# Swapping residues in a minibinder against a PPC domain-containing protein

The target is a PPC domain-containing protein from Pseudomonadota.

Target sequence: MPADPQDTPASDPLLPESGRTGRILYARVRPNEDLVHTIEKLCLQHGFSDAVVRGSLGSLSQCCLETHTGARIEVPGPAVEMLTLMGEVRSNGGALEARLSGTVADPQGRIFAGRFAAGRNPVCITFEITLEEWLADARAA

Starting binder sequence: GMTKKQILRKGLKAISEVSDAHYERKGVRRDSSADKKAVMAAIIKMVDAATEMAKNGASDEEIDEEIAEFKKELEEILQ

Co-folded model of the target and the binder:
């Protein structure tokens, strides 16, 4: 029988991970380019290993969201407006992965929420993002 | 004829071309709220009109000309 969680040695204490802001990047995603993939590319091009999405402004020509239960929502455009965008980009063994969630409004103003499925969220007119580089603190001396 | 999806893709390509030239001149500053609203209204209007033209039997060349007029409008908006 596998041990229950109390019997498993703790790999980490539940301490917060500390860090600081490095560079802040303000950039544009071009029409027809995928929001998720472009954020990954921007981080790679500027040498960000970890980043937080700080701000966004723009529209998508369509989008695909995944709900917390795994269902997919297809939101047709044009004029899918980003209302909120949150997330992070993390380095996993040499590859950057953006995990983005938020809310959008369709052209009729109906609101949809979820995680943005990579490759399925092309930008309509423009999409302006603000990324904040995350720099993990070294252990205090 | 041309589908709504194809018309939209061509319109977005025109936006990209005009925006790239504008960005080279002015950088990210060109992305004002007023410009975005005007461009959005223009592409919605063009897609609706060109889609109706296609439903009414317009040739691909006639629809491409509508898209070309939209591109000129973009150039004026993003001067």
């Amino acid at each position: 029988m596998p041990a229950d969680p109390q019997d498993t040695p703790a790999s980490d204490p539940l301490l917060p991970e500390s860090g600081r802001t490095g560079r802040i990047l303000y950039a544009r995603v071009r029409p027809n380019e995928d929001l998720v993939h472009t954020i990954e590319k921007l981080c790679l091009q500027h040498g960000f290993s970890d980043a937080v999405v700080r701000g966004s402004l723009g529209s998508l020509s369509q989008c695909c969201l995944e709900t917390h239960t795994g269902a997919r929502i297809e939101v047709p455009g044009p004029a899918v407006e980003m209302l909120t965008l949150m997330g992070e980009v993390r380095s996993n063994g040499g590859a950057l992965e953006a995990r983005l969630s938020g809310t959008v409004a369709d052209p009729q103003g109906r609101i949809f929420a979820g995680r943005f499925a990579a490759g399925r969220n092309p930008v309509c007119i423009t999409f302006e993002i603000t990324l904040e580089e995350w720099l993990a603190d070294a252990r205090a001396a | 004829g041309m589908t709504k999806k194809q018309i939209l893709r061509k319109g977005l390509k025109a936006i990209s071309e005009v925006s790239d030239a504008h960005y080279e001149r002015k950088g990210v500053r060109r992305d004002s709220s007023a410009d975005k609203k005007a461009v959005m209204a223009a592409i919605i209007k063009m897609v609706d009109a060109a889609t109706e033209m296609a439903k009414n039997g317009a040739s691909d060349e006639e629809i491409d000309e509508e898209i070309a007029e939209f591109k000129k409008e973009l150039e004026e908006i993003l001067q």

All structures and binding outcomes here are computed predictions, not measurements.

Candidate 1. The starting binder is the first baseline. In its helix 1, L8H replaces a leucine lying against target P78, and D20L removes an aspartate salt-bridged to target R30. Incorporating both swaps is predicted to reduce affinity. No reliable bound structure emerges, possibly because a nonpolar contact and a charge pair are disturbed together. The baseline stays.

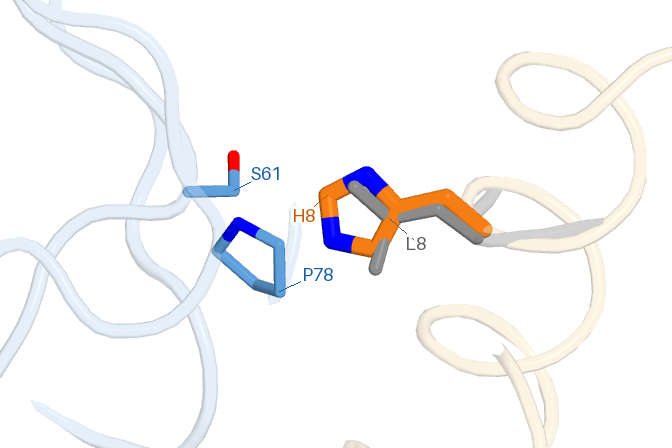
L8H laid onto the baseline pose near target S61 and P78, with the old side chain gray, the new one orange and target residues blue. Dashes in these pictures mark polar contacts in a single prediction; the discussion ignores those that don't recur across predictions.

Candidate 2. L12W and I15F put aromatic rings on helix 1, where L12 touches target N32 and C124, and I15 touches target P31 and I125. Once both are in the sequence, predicted affinity is lower, so neither is kept. The binder's placement becomes uncertain; one or both rings may be too bulky here.

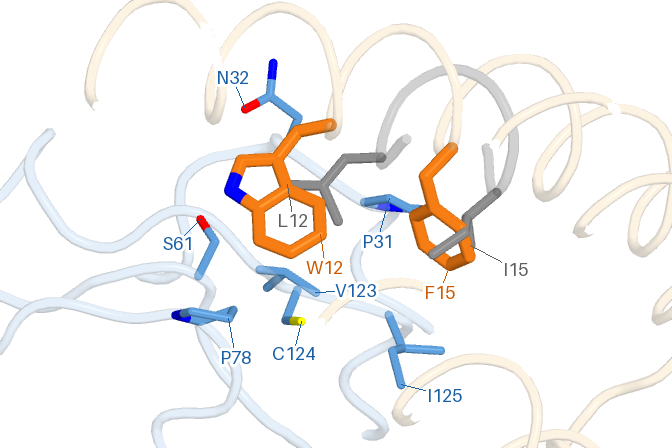
L12W and I15F near target P31, N32, C124 and I125.

Candidate 3. I15V trims one carbon from the isoleucine resting on target P31 and I125. After this swap, the binder is predicted to hold the target more tightly than the baseline does. Valine keeps both contacts, and binder R30, in the loop, gains a salt bridge to target E128. The smaller side chain may let the binder settle more comfortably. I15V joins the baseline.

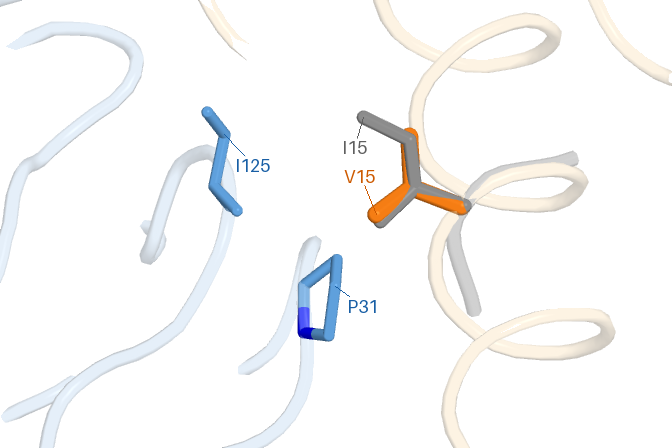
I15V beside target P31 and I125.

Candidate 4. The swaps are R9L and R30M. Binder R9 touches target N32 and shares a backbone hydrogen bond with it, while binder R30 lies against target Y26 and pairs with target E128. The predicted effect is a much looser hold, with no dependable pose. Losing the salt bridge is a doubtful explanation on its own, since two arginines go at once. Both swaps are dropped.

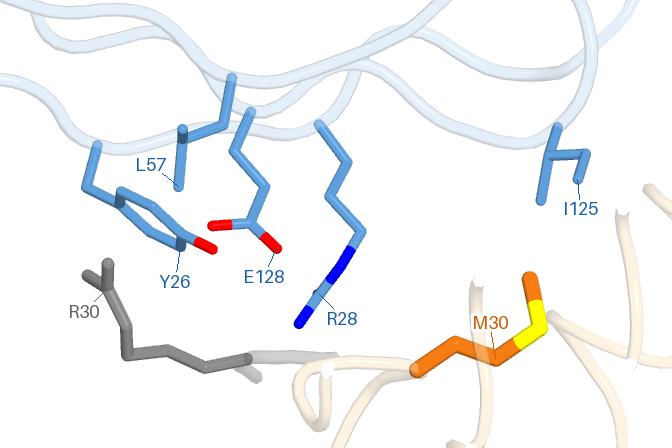
R30M laid onto the baseline pose near target Y26, R28 and E128.

Candidate 5. S16M enlarges a helix 1 serine touching target P31, and V39Y enlarges a helix 2 valine touching target I125. The binder bearing both is predicted to underperform the baseline by a wide margin and is set aside. It cannot be placed with confidence, perhaps because of crowding at either site.

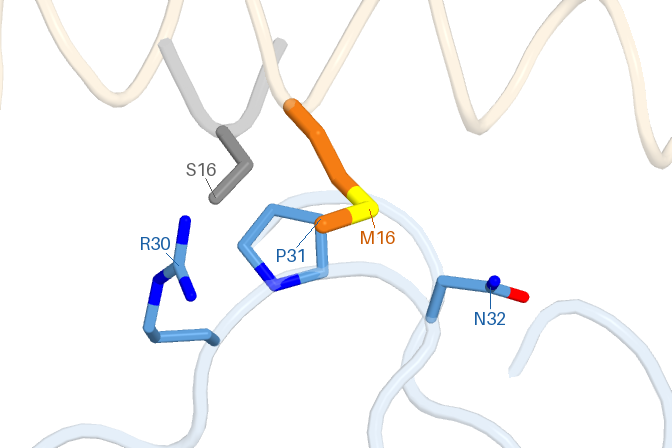
S16M near target R30, P31 and N32.

Candidate 6. Y23W changes a helix 1 ring resting on target R28, and R29Y changes a loop residue with backbone hydrogen bonds to target Y26 and R28. Binding is expected to stay level with the baseline, which is retained. W23 still meets target R28 and Y29 leans on target Y26, but those hydrogen bonds go, as does the contact between binder V15 and target I125. New packing may offset the losses.

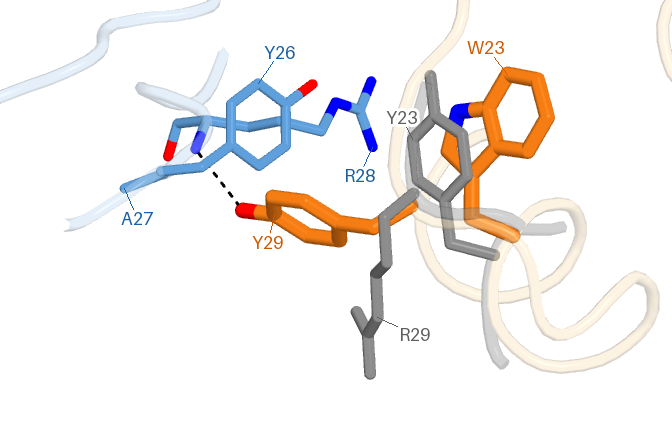
R29Y and Y23W beside target Y26, A27 and R28.

Candidate 7. V39M lengthens the helix 2 side chain that meets target I125. Incorporating it is predicted to leave affinity about the same, so the baseline keeps valine. Methionine touches the same residue, suggesting that a flexible nonpolar chain can do this job without adding much.

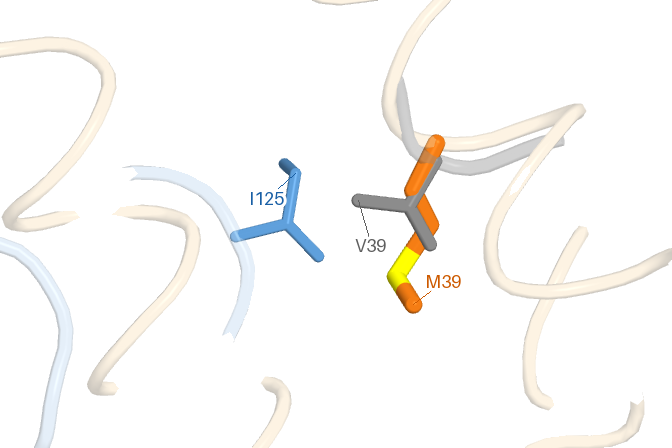
V39M beside target I125.

Candidate 8. On helix 2, K36N removes a lysine paired with target E128, and M40W replaces a methionine nestled against target A79, C124 and I125. With these in the sequence, predicted affinity is far lower, and no trustworthy pose results. Asparagine cannot supply the charge, and rigid tryptophan may not fit where methionine bends. Neither is kept.

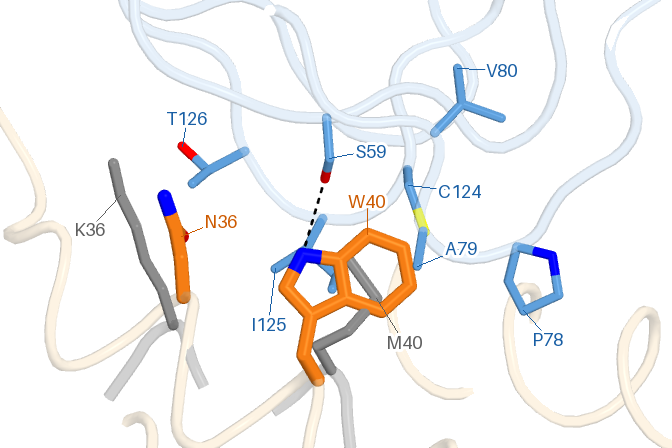
M40W and K36N near target A79, C124, I125 and T126.

Candidate 9. L8F and R9H alter neighbors on helix 1 that contact target P78 and N32, respectively. After these swaps, the modelled hold is far looser than the baseline's, and both are discarded. The bound arrangement is unresolved, so it is only a guess that rings fit this stretch less well than open chains.

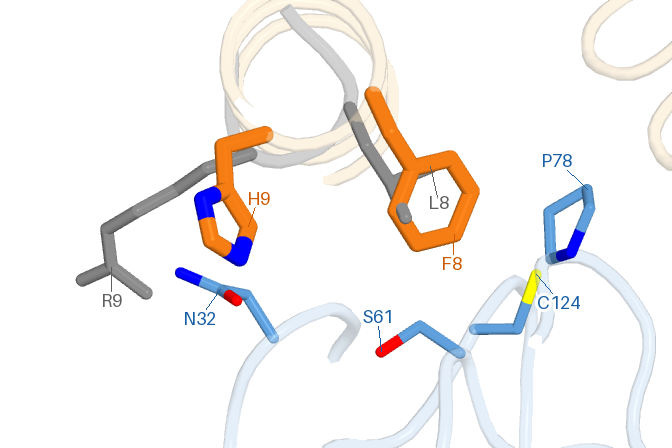
L8F and R9H near target N32, S61, P78 and C124.

Candidate 10. R30K and K36R exchange the binder's two positive partners of target E128; binder R30 also touches target Y26. The predicted hold is neither tighter nor looser. R36 keeps its salt bridge, K30 finds no lasting contact, and binder R29 loses its backbone hydrogen bond to target R28. One partner for target E128 may be enough. The baseline stands.

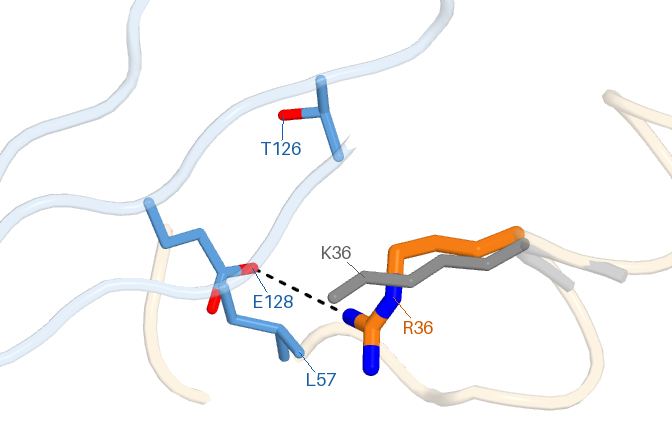
K36R near target L57, T126 and E128.

Candidate 11. I44Y replaces a helix 2 isoleucine that only grazes target P78 and A79. The binder bearing it underperforms the baseline in the prediction, so isoleucine stays. No clear pose emerges. A light contact need not mean spare room, and tyrosine may be too large or too polar for this spot.

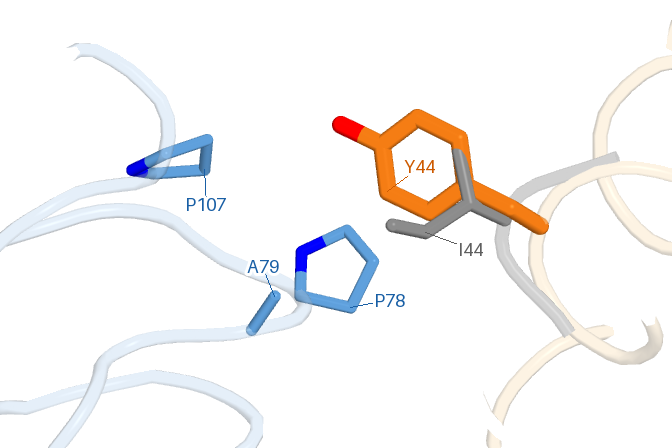
I44Y near target P78, A79 and P107.

Candidate 12. R30I puts a branched nonpolar residue in place of the loop arginine that contacts target Y26 and E128. Binding is expected to stay level with the baseline, and the swap is not adopted. I30 merely brushes target T126. Binder K4 gains a hydrogen bond to the backbone of target G77, and binder I43 meets target P78 and I125. Meanwhile, binder V15 leaves target I125, and binder Y23 and R29 lose contacts with target R28. These shifts may cancel out.

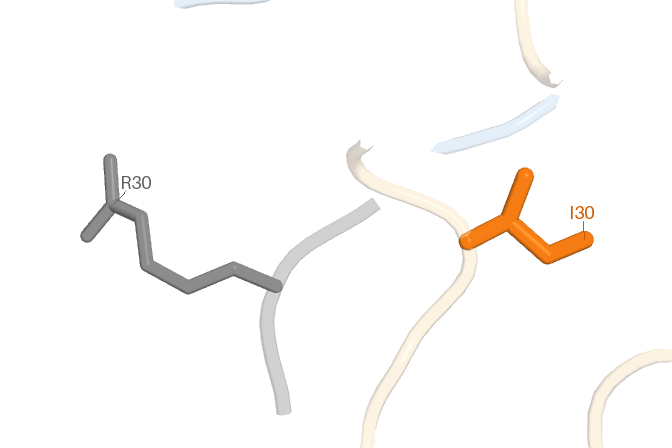
R30I, with the baseline binder laid onto the new pose and no target residue close enough to draw.

Candidate 13. R9Y replaces the arginine at target N32, and M40W replaces the methionine on target A79, C124 and I125. Incorporating the pair is predicted to reduce affinity sharply, leaving no credible pose, and the baseline is unchanged. Both candidates containing W40 fare poorly, which casts suspicion on its bulk, although neither tests it alone.

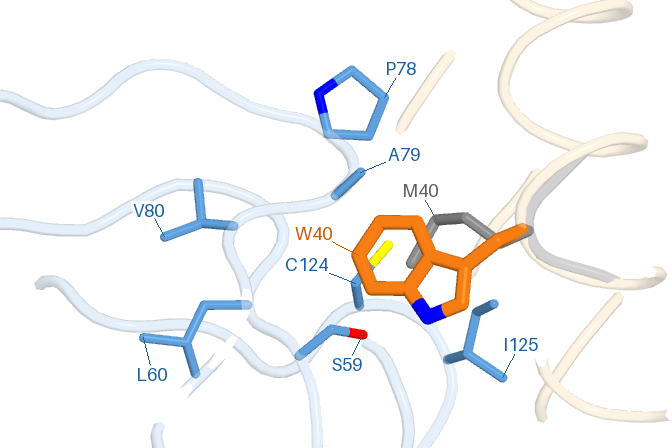
M40W laid onto the baseline pose near target A79, C124 and I125.

Candidate 14. L12Y changes a leucine that now touches target P31, N32 and C124, while V28Y changes a loop valine just reaching target R28. Once both are present, computed affinity is much lower, so they are dropped. Placement is again uncertain. As with tryptophan, a ring at position 12 may overfill the site, though the accompanying swap could be responsible.

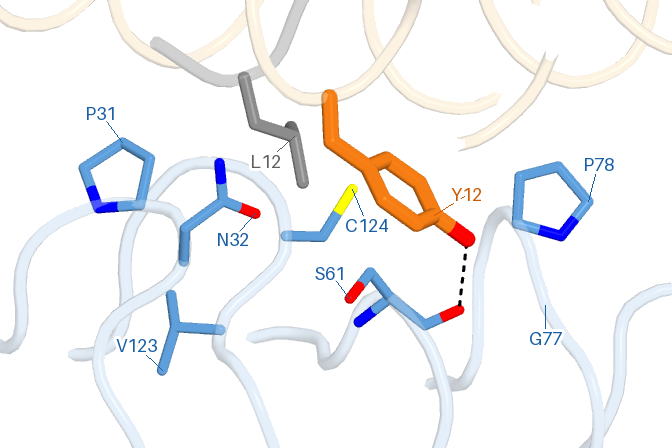
L12Y near target P31, N32 and C124.

Candidate 15. L8I reshapes the side chain on target P78, and S16D adds a negative charge where serine touches target P31. After these swaps, the binder is predicted to grip more tightly than the baseline does. Both contacts persist, and D16 also lies against target R30 and forms a salt bridge with it. Binder K4 and Y23 gain hydrogen bonds to the target's G77 backbone and R28, respectively, and binder I44 meets target A79, while binder R29 loses its bond to target R28. The charge pair plausibly helps, but its effect is not isolated. Both swaps enter the baseline.

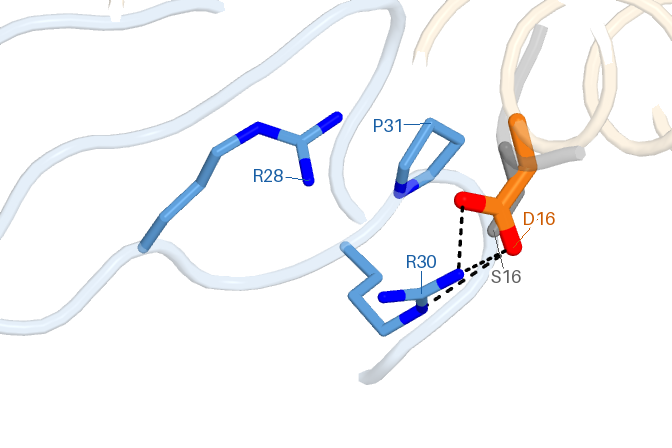
S16D beside target R28, R30 and P31.

Candidate 16. V15M and V47F enlarge valines that rest on target I125 and P78, from helices 1 and 2 respectively. The predicted effect is a far looser hold, and both valines stay. M15 touches target P31 and I125, F47 remains on target P78, and binder I43 reaches target C124, but binder K4 loses its bond to target G77. These contacts hardly explain so large a drop; strain from the added bulk is one possibility.

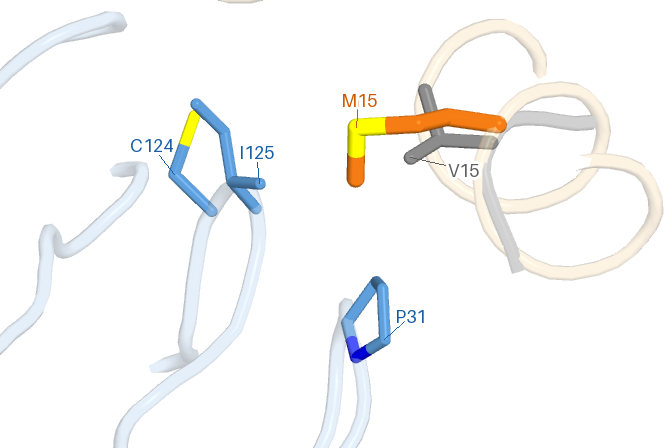
V15M near target P31, C124 and I125.

Candidate 17. D20S removes an acid paired with target R30, and M40R puts a charge where methionine covers target A79, C124 and I125. This binder is predicted to fall far short of the baseline and is rejected. S20 scarcely reaches target R30. R40 pairs with target E81 and gives up target C124, which binder I43 picks up. Binder I8 leaves target P78, and binder Y23 loses its hydrogen bond to target R28. The new salt bridge apparently cannot repay the lost one and the disturbed packing.

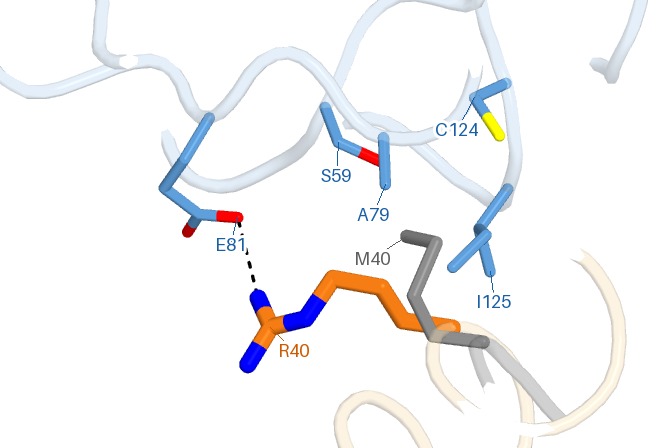
M40R near target A79, E81, C124 and I125.

Candidate 18. R30I returns, now with I43L on helix 2. In the baseline, binder R30 hydrogen-bonds to target Y26 and lies against it and target E128, while I43 only skims target I125. Binding is expected to increase greatly relative to the baseline. I30 and L43 both settle against target I125, and I30 makes a backbone hydrogen bond to target R28. That arginine loses binder Y23 but gains a salt bridge with binder D31. Binder R29 and K36 come near like charges, target R30 and R28 respectively. Since R30I alone is neutral in an earlier baseline, the gain may come from L43 or from the swaps working together in this setting. Both are carried forward.

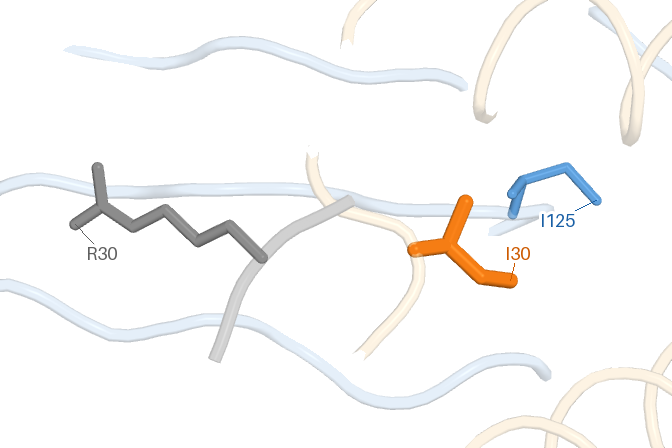
R30I beside target I125, with the preceding binder laid onto the new pose.

Candidate 19. I30R restores the loop arginine, alongside V39M. Both outgoing residues touch target I125, and I30 also has the backbone hydrogen bond to target R28. Incorporating these swaps is predicted to reduce affinity, so the baseline stays. M39 keeps its contact, but binder R30 only grazes target Y26 and E128. Binder V15 and D16 gain packing on target P31 and R30, while target R28 loses its salt bridge with binder D31 and its closeness to binder K36. Because V39M alone is neutral earlier, the loop swap is the likelier cause.

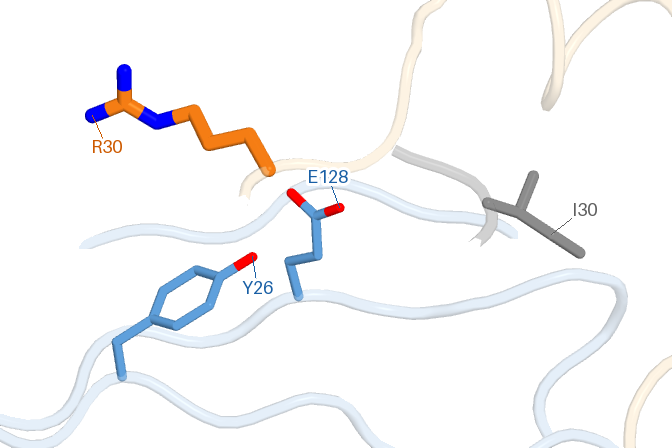
I30R near target Y26 and E128, with the baseline binder laid onto the new pose.

The best design overall is candidate 18, which carries L8I, I15V, S16D, R30I and I43L. It is predicted to bind far better than the starting binder, and its interface is modelled with confidence.

Final binder sequence: GMTKKQIIRKGLKAVDEVSDAHYERKGVRIDSSADKKAVMAALIKMVDAATEMAKNGASDEEIDEEIAEFKKELEEILQ

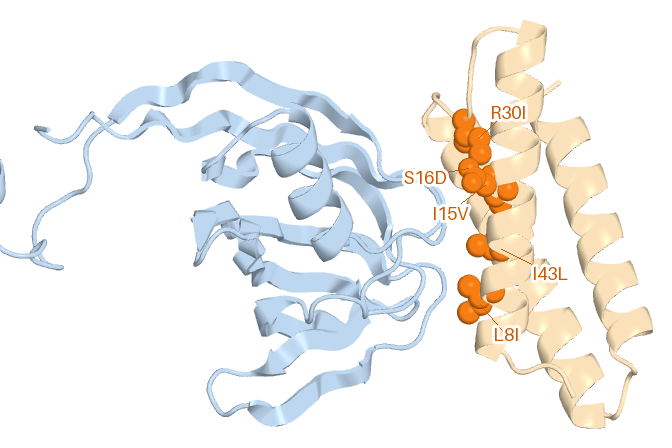
The whole final complex, with the target pale blue, the binder pale orange and side chains that differ from the start as orange spheres.

For this target, the predictions favor modestly sized nonpolar side chains gathered around target I125, supplied by binder V15, I30, V39, M40 and L43. Binder L12 extends that surface over target P31, N32 and C124, while binder I8 and V47 cover target P78 and binder I44 covers target A79. Valine is preferred to isoleucine at position 15, position 39 can accept methionine, and isoleucine at position 30 is favored in the company of L43.

Around this core, the predictions favor complementary charges: acids at binder positions 16 and 20 for target R30, an acid at 31 for target R28, and lysine or arginine at 36 for target E128. Binder K4 and R9 add hydrogen bonds to target G77 and N32.

They chiefly disfavor extra bulk in the core and the removal of these polar partners. Every candidate with an aromatic ring at binder position 8, 9, 12, 15, 39, 40, 44 or 47 has weaker predicted binding, as do those that remove the charge at 20 or 36 or add one at 40. Of these swaps only I44Y is tested alone, so the others are best treated as a shared warning to keep the core aliphatic and compact and its surrounding charge pairs intact.